User: The target is the flagellar hook-length control protein FliK from Actinomycetes, possibly one domain of it.

Target sequence: MRRLVIITATAAVTASSGLLPAQADVTRTPAPARTGTAGPCPTASGVTVVVDYQELGGATEVRCAPGAQPSGLAALENAGFTVTGTQRWGKAFVCRINGKPTAATEPCIDTPPASAYWSYWHAPNGGSWTYSSLGAGSYVPPQGSWEGWSFSKNKTPTTNPPPRVTPVRP

Starting minibinder: QAEERVERLALKFLGSARFYFRAEELKEEYEEERRRGEKGVKSVEEAIEDALEEFDEKGEGDEEALAKVLMAALLLLEEEAQ

Computed backbone of the complex, before any changes:
Amino acid sequence: MRRLVIITATAAVTASSGLLPAQADVTRTPAPARTGTAGPCPTASGVTVVVDYQELGGATEVRCAPGAQPSGLAALENAGFTVTGTQRWGKAFVCRINGKPTAATEPCIDTPPASAYWSYWHAPNGGSWTYSSLGAGSYVPPQGSWEGWSFSKNKTPTTNPPPRVTPVRP
Amino acid sequence: QAEERVERLALKFLGSARFYFRAEELKEEYEEERRRGEKGVKSVEEAIEDALEEFDEKGEGDEEALAKVLMAALLLLEEEAQ
């Protein structure tokens, strides 16, 4: 039986910057967003993004998405992570980050199972991780805050592990 | 309109695995109850209206109310696919 697909919400990325002459054409394509940098953001300008692979293996990564971010999904991509959505939902449902899990175990066609998926978290700087109530495409992270992705394998909603990084700028 | 409103709300929360899996559980329970012919099982229309009423009463911060909105959206999609 074929299902109708809910139209994936398009994340409008309007955070662009560039030095313009006195006469700027507002319809021109702005300069590309700056590439994210390794490590936490050095100041409150930007959003620090943590990807904790948990049982998938590999080192937990911390990167900075500089400046204002229009969504958690934008922060994740602008920090420099490669994101794969699902065929069913697009990037409204984040299925794979930096190639993990692999297509051999998770094809990213339909929604990942509750037993193996990327959980999405937020924290104020110096605060605690909170499991997100919004999809990454809909949540707008405050500058200076932390975004977290933690792989959840064989957990319950109350035993999901947050990212294993304390969300405090050095 | 109720259906449009449910769809708009669902789009906002769709990518939250926190609520999506609970919504799938609720949908499976509802569908099983209907298959068994249990007395008092609501129509899809009634489920939509009830989900919105509970959401209006409890707000975005109530996880179960939100999951019911997502369940209602999933039921609507299944009904349209048939």
């Amino acid at each position: 039986m074929r299902r109708l697909v809910i139209i994936t919400a398009t994340a409008a990325v309007t955070a662009s910057s560039g030095l313009l002459p006195a006469q700027a054409d507002v319809t021109r394509t702005p300069a590309p967003a700056r590439t994210g940098t390794a490590g936490p953001c050095p100041t409150a300008s930007g959003v620090t993004v943590v990807v904790d692979y948990q049982e998938l293996g590999g080192a937990t990564e911390v990167r900075c998405a500089p400046g204002a971010q229009p969504s958690g999904l934008a922060a994740l991509e602008n920090a420099g992570f490669t994101v794969t959505g699902t065929q069913r939902w697009g990037k409204a449902f984040v299925c794979r980050i930096n190639g993990k899990p692999t297509a051999a175990t998770e094809p990213c066609i339909d929604t990942p199972p509750a037993s193996a998926y990327w959980s999405y978290w937020h924290a104020p700087n110096g605060g605690s991780w909170t499991y997100s109530s919004l999809g990454a495409g809909s949540y707008v992270p405050p500058q200076g805050s932390w975004e977290g992705w933690s792989f959840s394998k064989n957990k319950t909603p109350t035993t999901n592990p947050p990212p294993r990084v304390t969300p405090v700028r050095p | 309109q109720a259906e449009e409103r449910v769809e708009r709300l669902a789009l906002k929360f769709l990518g939250s695995a926190r609520f999506y899996f609970r919504a799938e559980e609720l949908k499976e329970e509802y569908e099983e109850e209907r298959r068994r012919g249990e007395k008092g099982v609501k129509s899809v229309e009634e489920a939509i209206e009830d989900a919105l009423e509970e959401f209006d009463e409890k707000g975005e911060g109530d996880e179960e109310a939100l999951a019911k909105v997502l369940m209602a959206a999933l039921l609507l999609l299944e009904e349209e696919a048939q």

Model: None of these binders has been made or tested, so all structures and outcomes are predictions.

User: Binder F13, in helix 1, rests against target L134. What does F13Q do?

Model: The design ranks better and becomes the running best. Q13 only grazes target S133, L134 and G135, but binder S16 gains contact with target S133, and binder R18 with target P157. Removing the ring may let nearby residues settle.

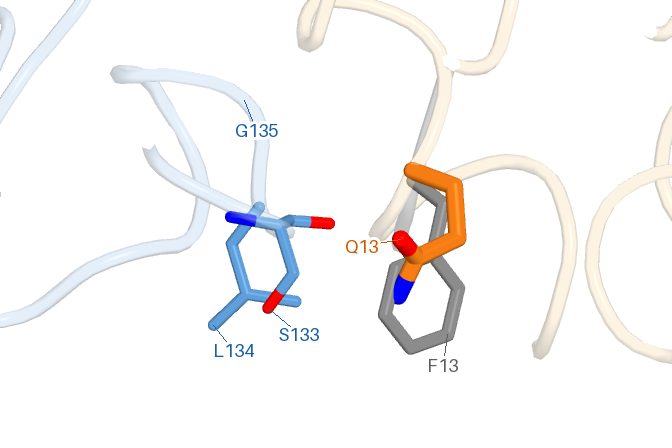
F13Q beside target S133, L134 and G135, with the old side chain gray, the new one orange and target residues blue. Throughout, dashed lines are the polar contacts of just the one model drawn; the description keeps to bonds found in a majority of the models.

User: What about K12R+L14F? Binder K12 shares a backbone hydrogen bond with target G135, and binder L14 lies against target W89.

Model: The pair is expected to reduce affinity and is dropped. R12 loses that bond and just brushes target S138, while F14 meets target A92 instead of W89. Either swap could be responsible.

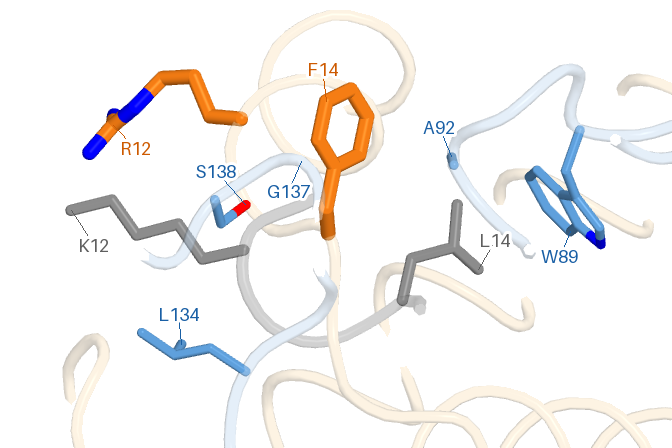
K12R+L14F near target W89, A92, L134 and S138.

User: Binder F19, in helix 2, touches target S133. How does F19I fare?

Model: It ranks far better and joins F13Q in the running best. I19 still touches S133, and binder R18 loses its packing against target P157. A smaller, branched side chain may fit more easily, but the contacts don't explain so large a gain.

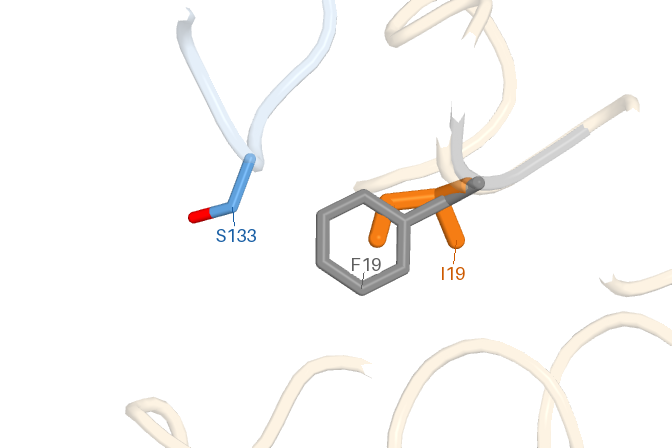
F19I next to target S133.

User: Binder A17 sits against target F93 and Y117. What happens with A17L?

Model: Predicted affinity falls sharply, so alanine stays. Leucine keeps both contacts and adds target P112, but binder Y20 loses its packing against target W89 and its hydrogen bonds to target R88 and T111. The extra bulk probably dislodges that tyrosine.

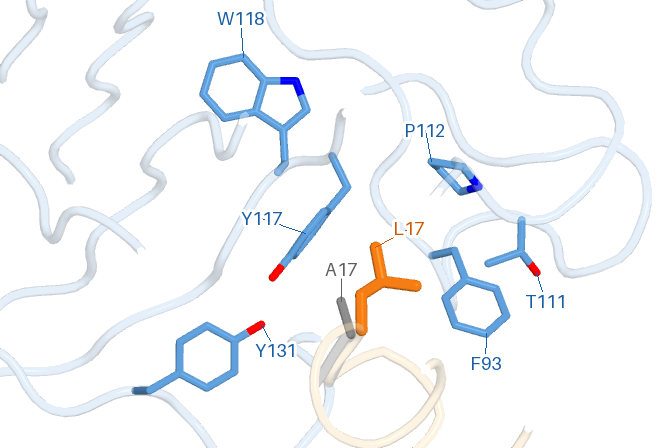
A17L among target F93, T111, P112 and Y117.

User: And E80Y? Binder E80, in helix 4, forms a salt bridge with target R2.

Model: The ranking hardly moves, and the swap is left out. Y80 makes no lasting target contact, which suggests the salt bridge contributes little.

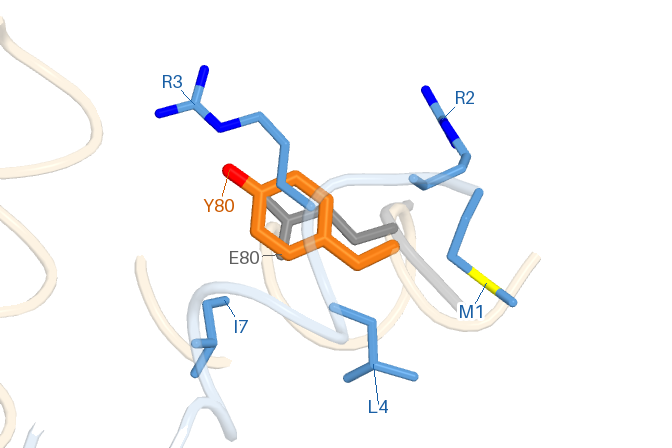
E80Y near target M1, R2, R3 and L4.

User: Binder R18 leans on target Y131 and hydrogen-bonds to it through its own backbone, while binder I19 touches target S133. What comes of R18I+I19L?

Model: This design ranks far worse and is set aside. Those contacts all persist, and I18 adds target P157, so they offer no clear explanation. The lost charge at 18 or the altered branching at 19 could matter.

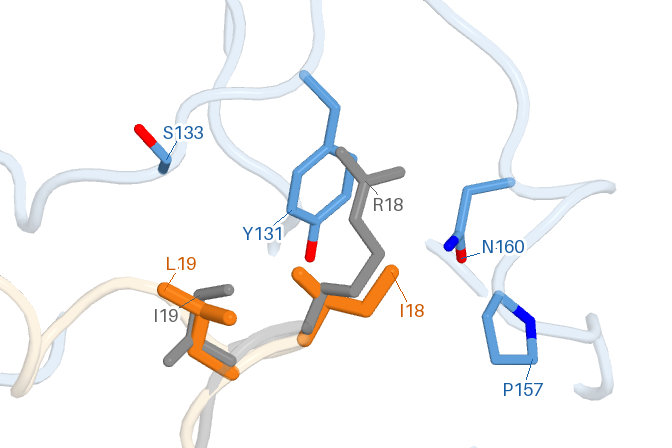
R18I+I19L with target Y131, S133, P157 and N160.

User: How about L14I+A17L? In the running best, L14 touches target W89 and A92, and A17 touches target F93 and Y117.

Model: It is expected to reduce affinity greatly, so neither swap is kept. L17 retains both aromatic partners, but I14 keeps only W89, and binder L74 loses contact with that tryptophan. A17L alone already ranks far worse, so the effect of L14I is unclear.

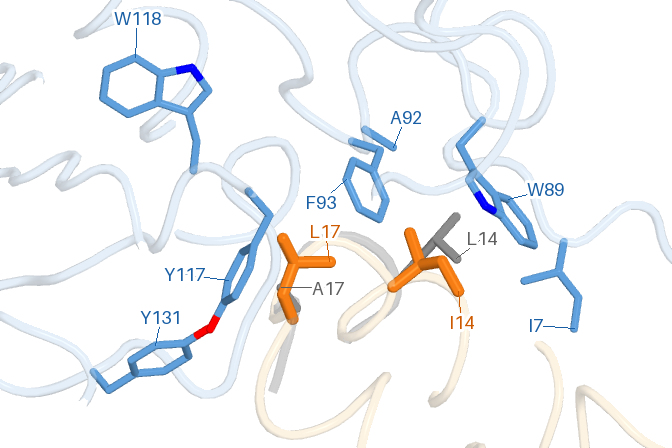
L14I+A17L beside target W89, A92, F93 and Y117.

User: Binder S16, in a loop, hydrogen-bonds to the backbone of target S132 and nestles against target S133 and L134. What does S16L do?

Model: It ranks far worse, and serine remains. Leucine touches target residues S132 through G135, but its side chain cannot form the hydrogen bond. Wider contact apparently fails to replace a small polar group matched to the target's backbone.

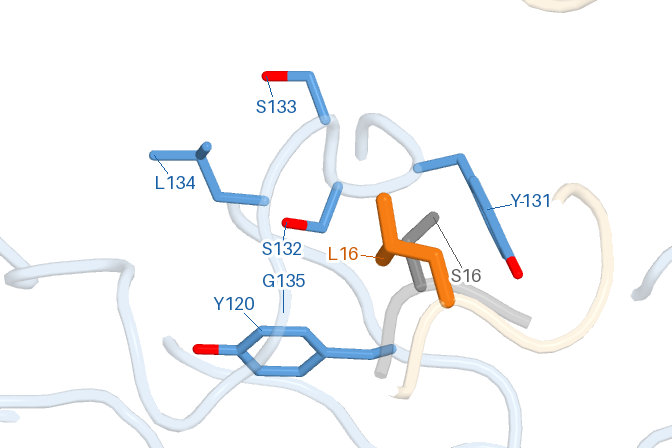
S16L alongside target S132, S133, L134 and G135.

User: Binder E7, in helix 1, only skims target R2. Does E7Y matter?

Model: Expected affinity is about the same, and the running best stands. Y7 lies against target V5, a peripheral contact that seems to add little.

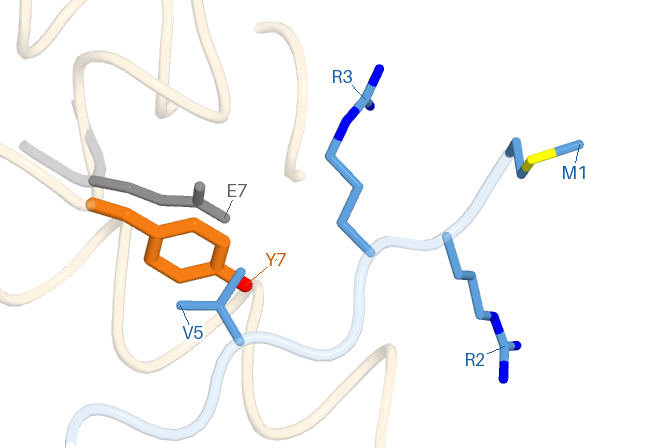
E7Y near target R2, R3 and V5.

User: Binder F21 presses against target P113, A114 and Y117. What about F21W?

Model: The two designs rank about level, so phenylalanine stays. The binder shifts, and W21 contacts target T111 through A114, hydrogen-bonding to the P112 backbone while leaving Y117. The gains and losses may cancel.

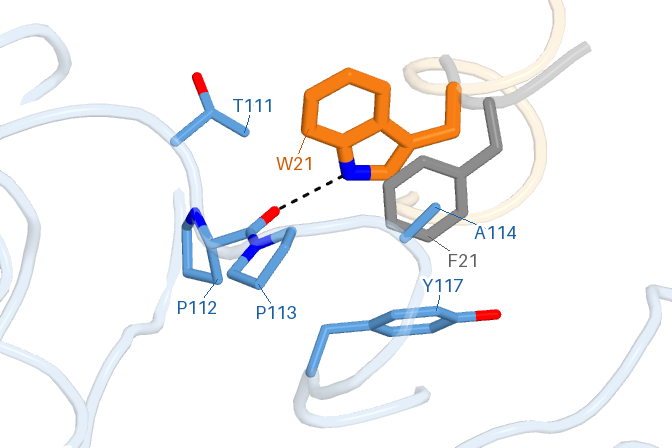
F21W with target T111, P112, P113, A114 and Y117.

User: What does K12R+A73F do? Binder K12 has its backbone bond to target G135, and binder A73, in helix 4, has no stable target contact.

Model: Together they are expected to enhance affinity, and both enter the running best. R12 keeps the G135 bond and adds packing and a backbone hydrogen bond with target S138, while F73 lightly touches target W89. A closer fit along that serine's loop may help, though neither swap can be credited separately.

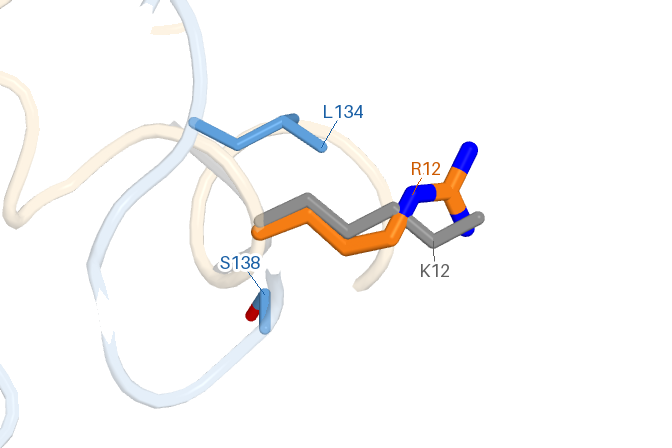
K12R beside target L134 and S138.

User: And A17Y+F21Y? Binder A17 still meets target F93 and Y117, and binder F21 now covers target P112, P113, A114 and Y117.

Model: The pair ranks far worse and is discarded. Y17 keeps alanine's partners and spreads onto target T111, P113 and A114, hydrogen-bonding to the A114 backbone. Y21 retains only A114, and binder Y20 loses its hydrogen bond to target W89. Y17 may crowd its neighbors, but F21Y could contribute too.

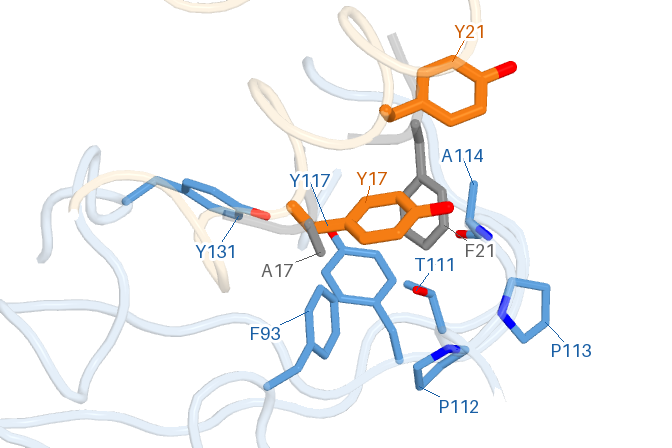
A17Y+F21Y among target F93, P113, A114 and Y117.

User: Binder E33, further along helix 2, makes no consistent target contact. What follows from E33R?

Model: Predicted affinity is essentially unchanged, and the swap is not kept. R33 also stays clear of the target, which probably explains the tolerance. Binder Y20 loses its hydrogen bond to target W89 here too, so that bond alone seems dispensable.

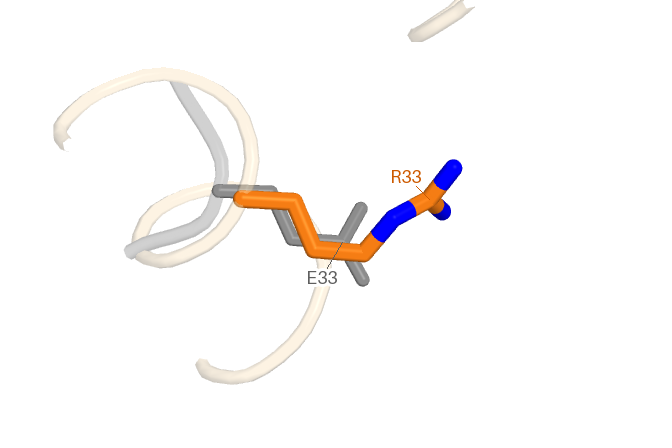
E33R, with no target residue near enough to draw.

User: How does A17V fare, at the binder alanine facing target F93 and Y117?

Model: A large drop in affinity is expected, so alanine is retained. Valine touches both rings and some packing appears elsewhere, but binder F21 loses target P112 and binder Y20 loses its bond to target W89. As with leucine and tyrosine, the likely problem is too little room.

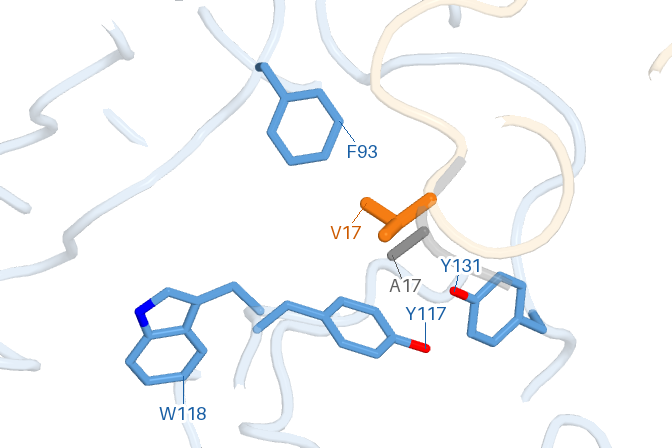
A17V near target F93, Y117, W118 and Y131.

User: Binder Y20 lies against target W89, F93 and T111, hydrogen-bonding to W89 and T111. What does Y20E do?

Model: It ranks far worse, leaving the running best intact. Glutamate keeps the F93 contact and a bond to T111 but loses W89. A charged group probably suits this aromatic patch poorly.

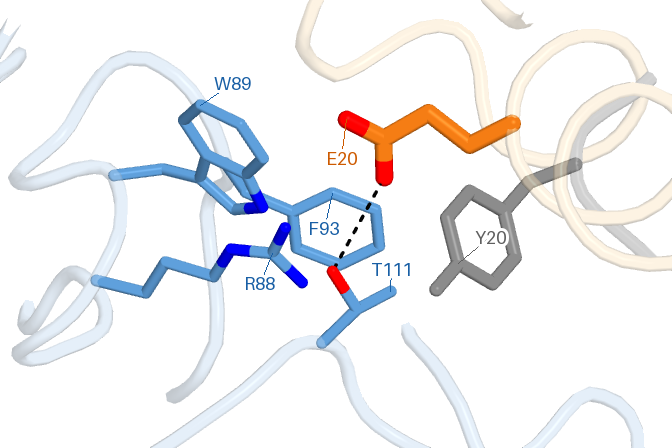
Y20E with target R88, W89, F93 and T111.

User: And Y20H, replacing that same tyrosine against target W89, F93 and T111?

Model: This too is expected to reduce affinity greatly, and tyrosine stays. Histidine touches all three but makes neither hydrogen bond. Taken with Y20E, this suggests the site needs both a ring and the reach of tyrosine's hydroxyl.

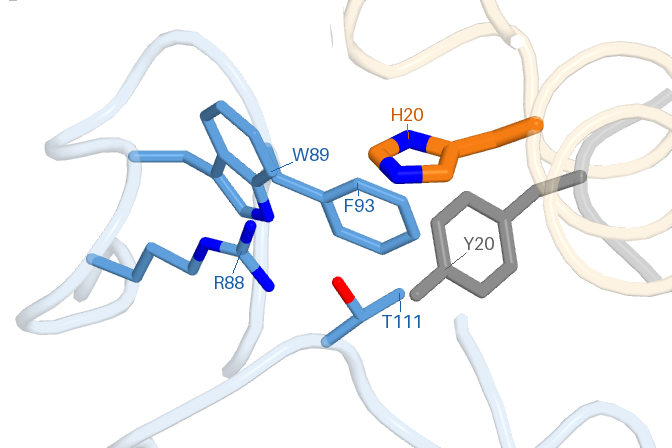
Y20H with target R88, W89, F93 and T111.

User: Which design is best overall?

Model: The one carrying K12R+F13Q+F19I+A73F, which ranks far better than the start and has a confidently predicted interface.

Final sequence: QAEERVERLALRQLGSARIYFRAEELKEEYEEERRRGEKGVKSVEEAIEDALEEFDEKGEGDEEALAKVLMAFLLLLEEEAQ

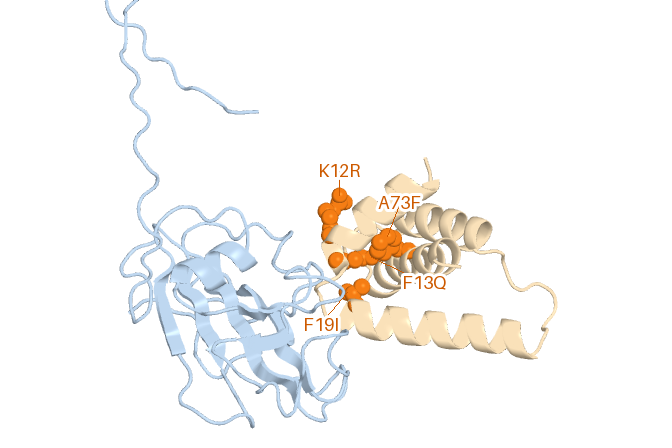
The final complex, with the target pale blue, the binder pale orange and side chains that differ from the start as orange spheres.

User: What does this target want from a binder?

Model: The predictions favor an interface carried by binder positions 12 to 21, fitted mostly against target loops. At its center, they favor serine at 16 to bond with the target's S132 backbone, a tiny alanine at 17 against target F93 and Y117, and tyrosine at 20 against target W89, F93 and T111. An aromatic ring at 21 covers target P113 and A114, while leucines at 14, 74 and 77 meet target W89.

They also prefer glutamine at 13 and especially isoleucine at 19 over phenylalanine. Arginine at 18, and arginine at 12 with phenylalanine at 73, are favored too, though only on the evidence of paired swaps. The swaps at 7, 33 and 80 make little difference. What the predictions most clearly disfavor is added bulk at 17, a large nonpolar side chain at 16, or giving up tyrosine's combination of ring and hydroxyl at 20.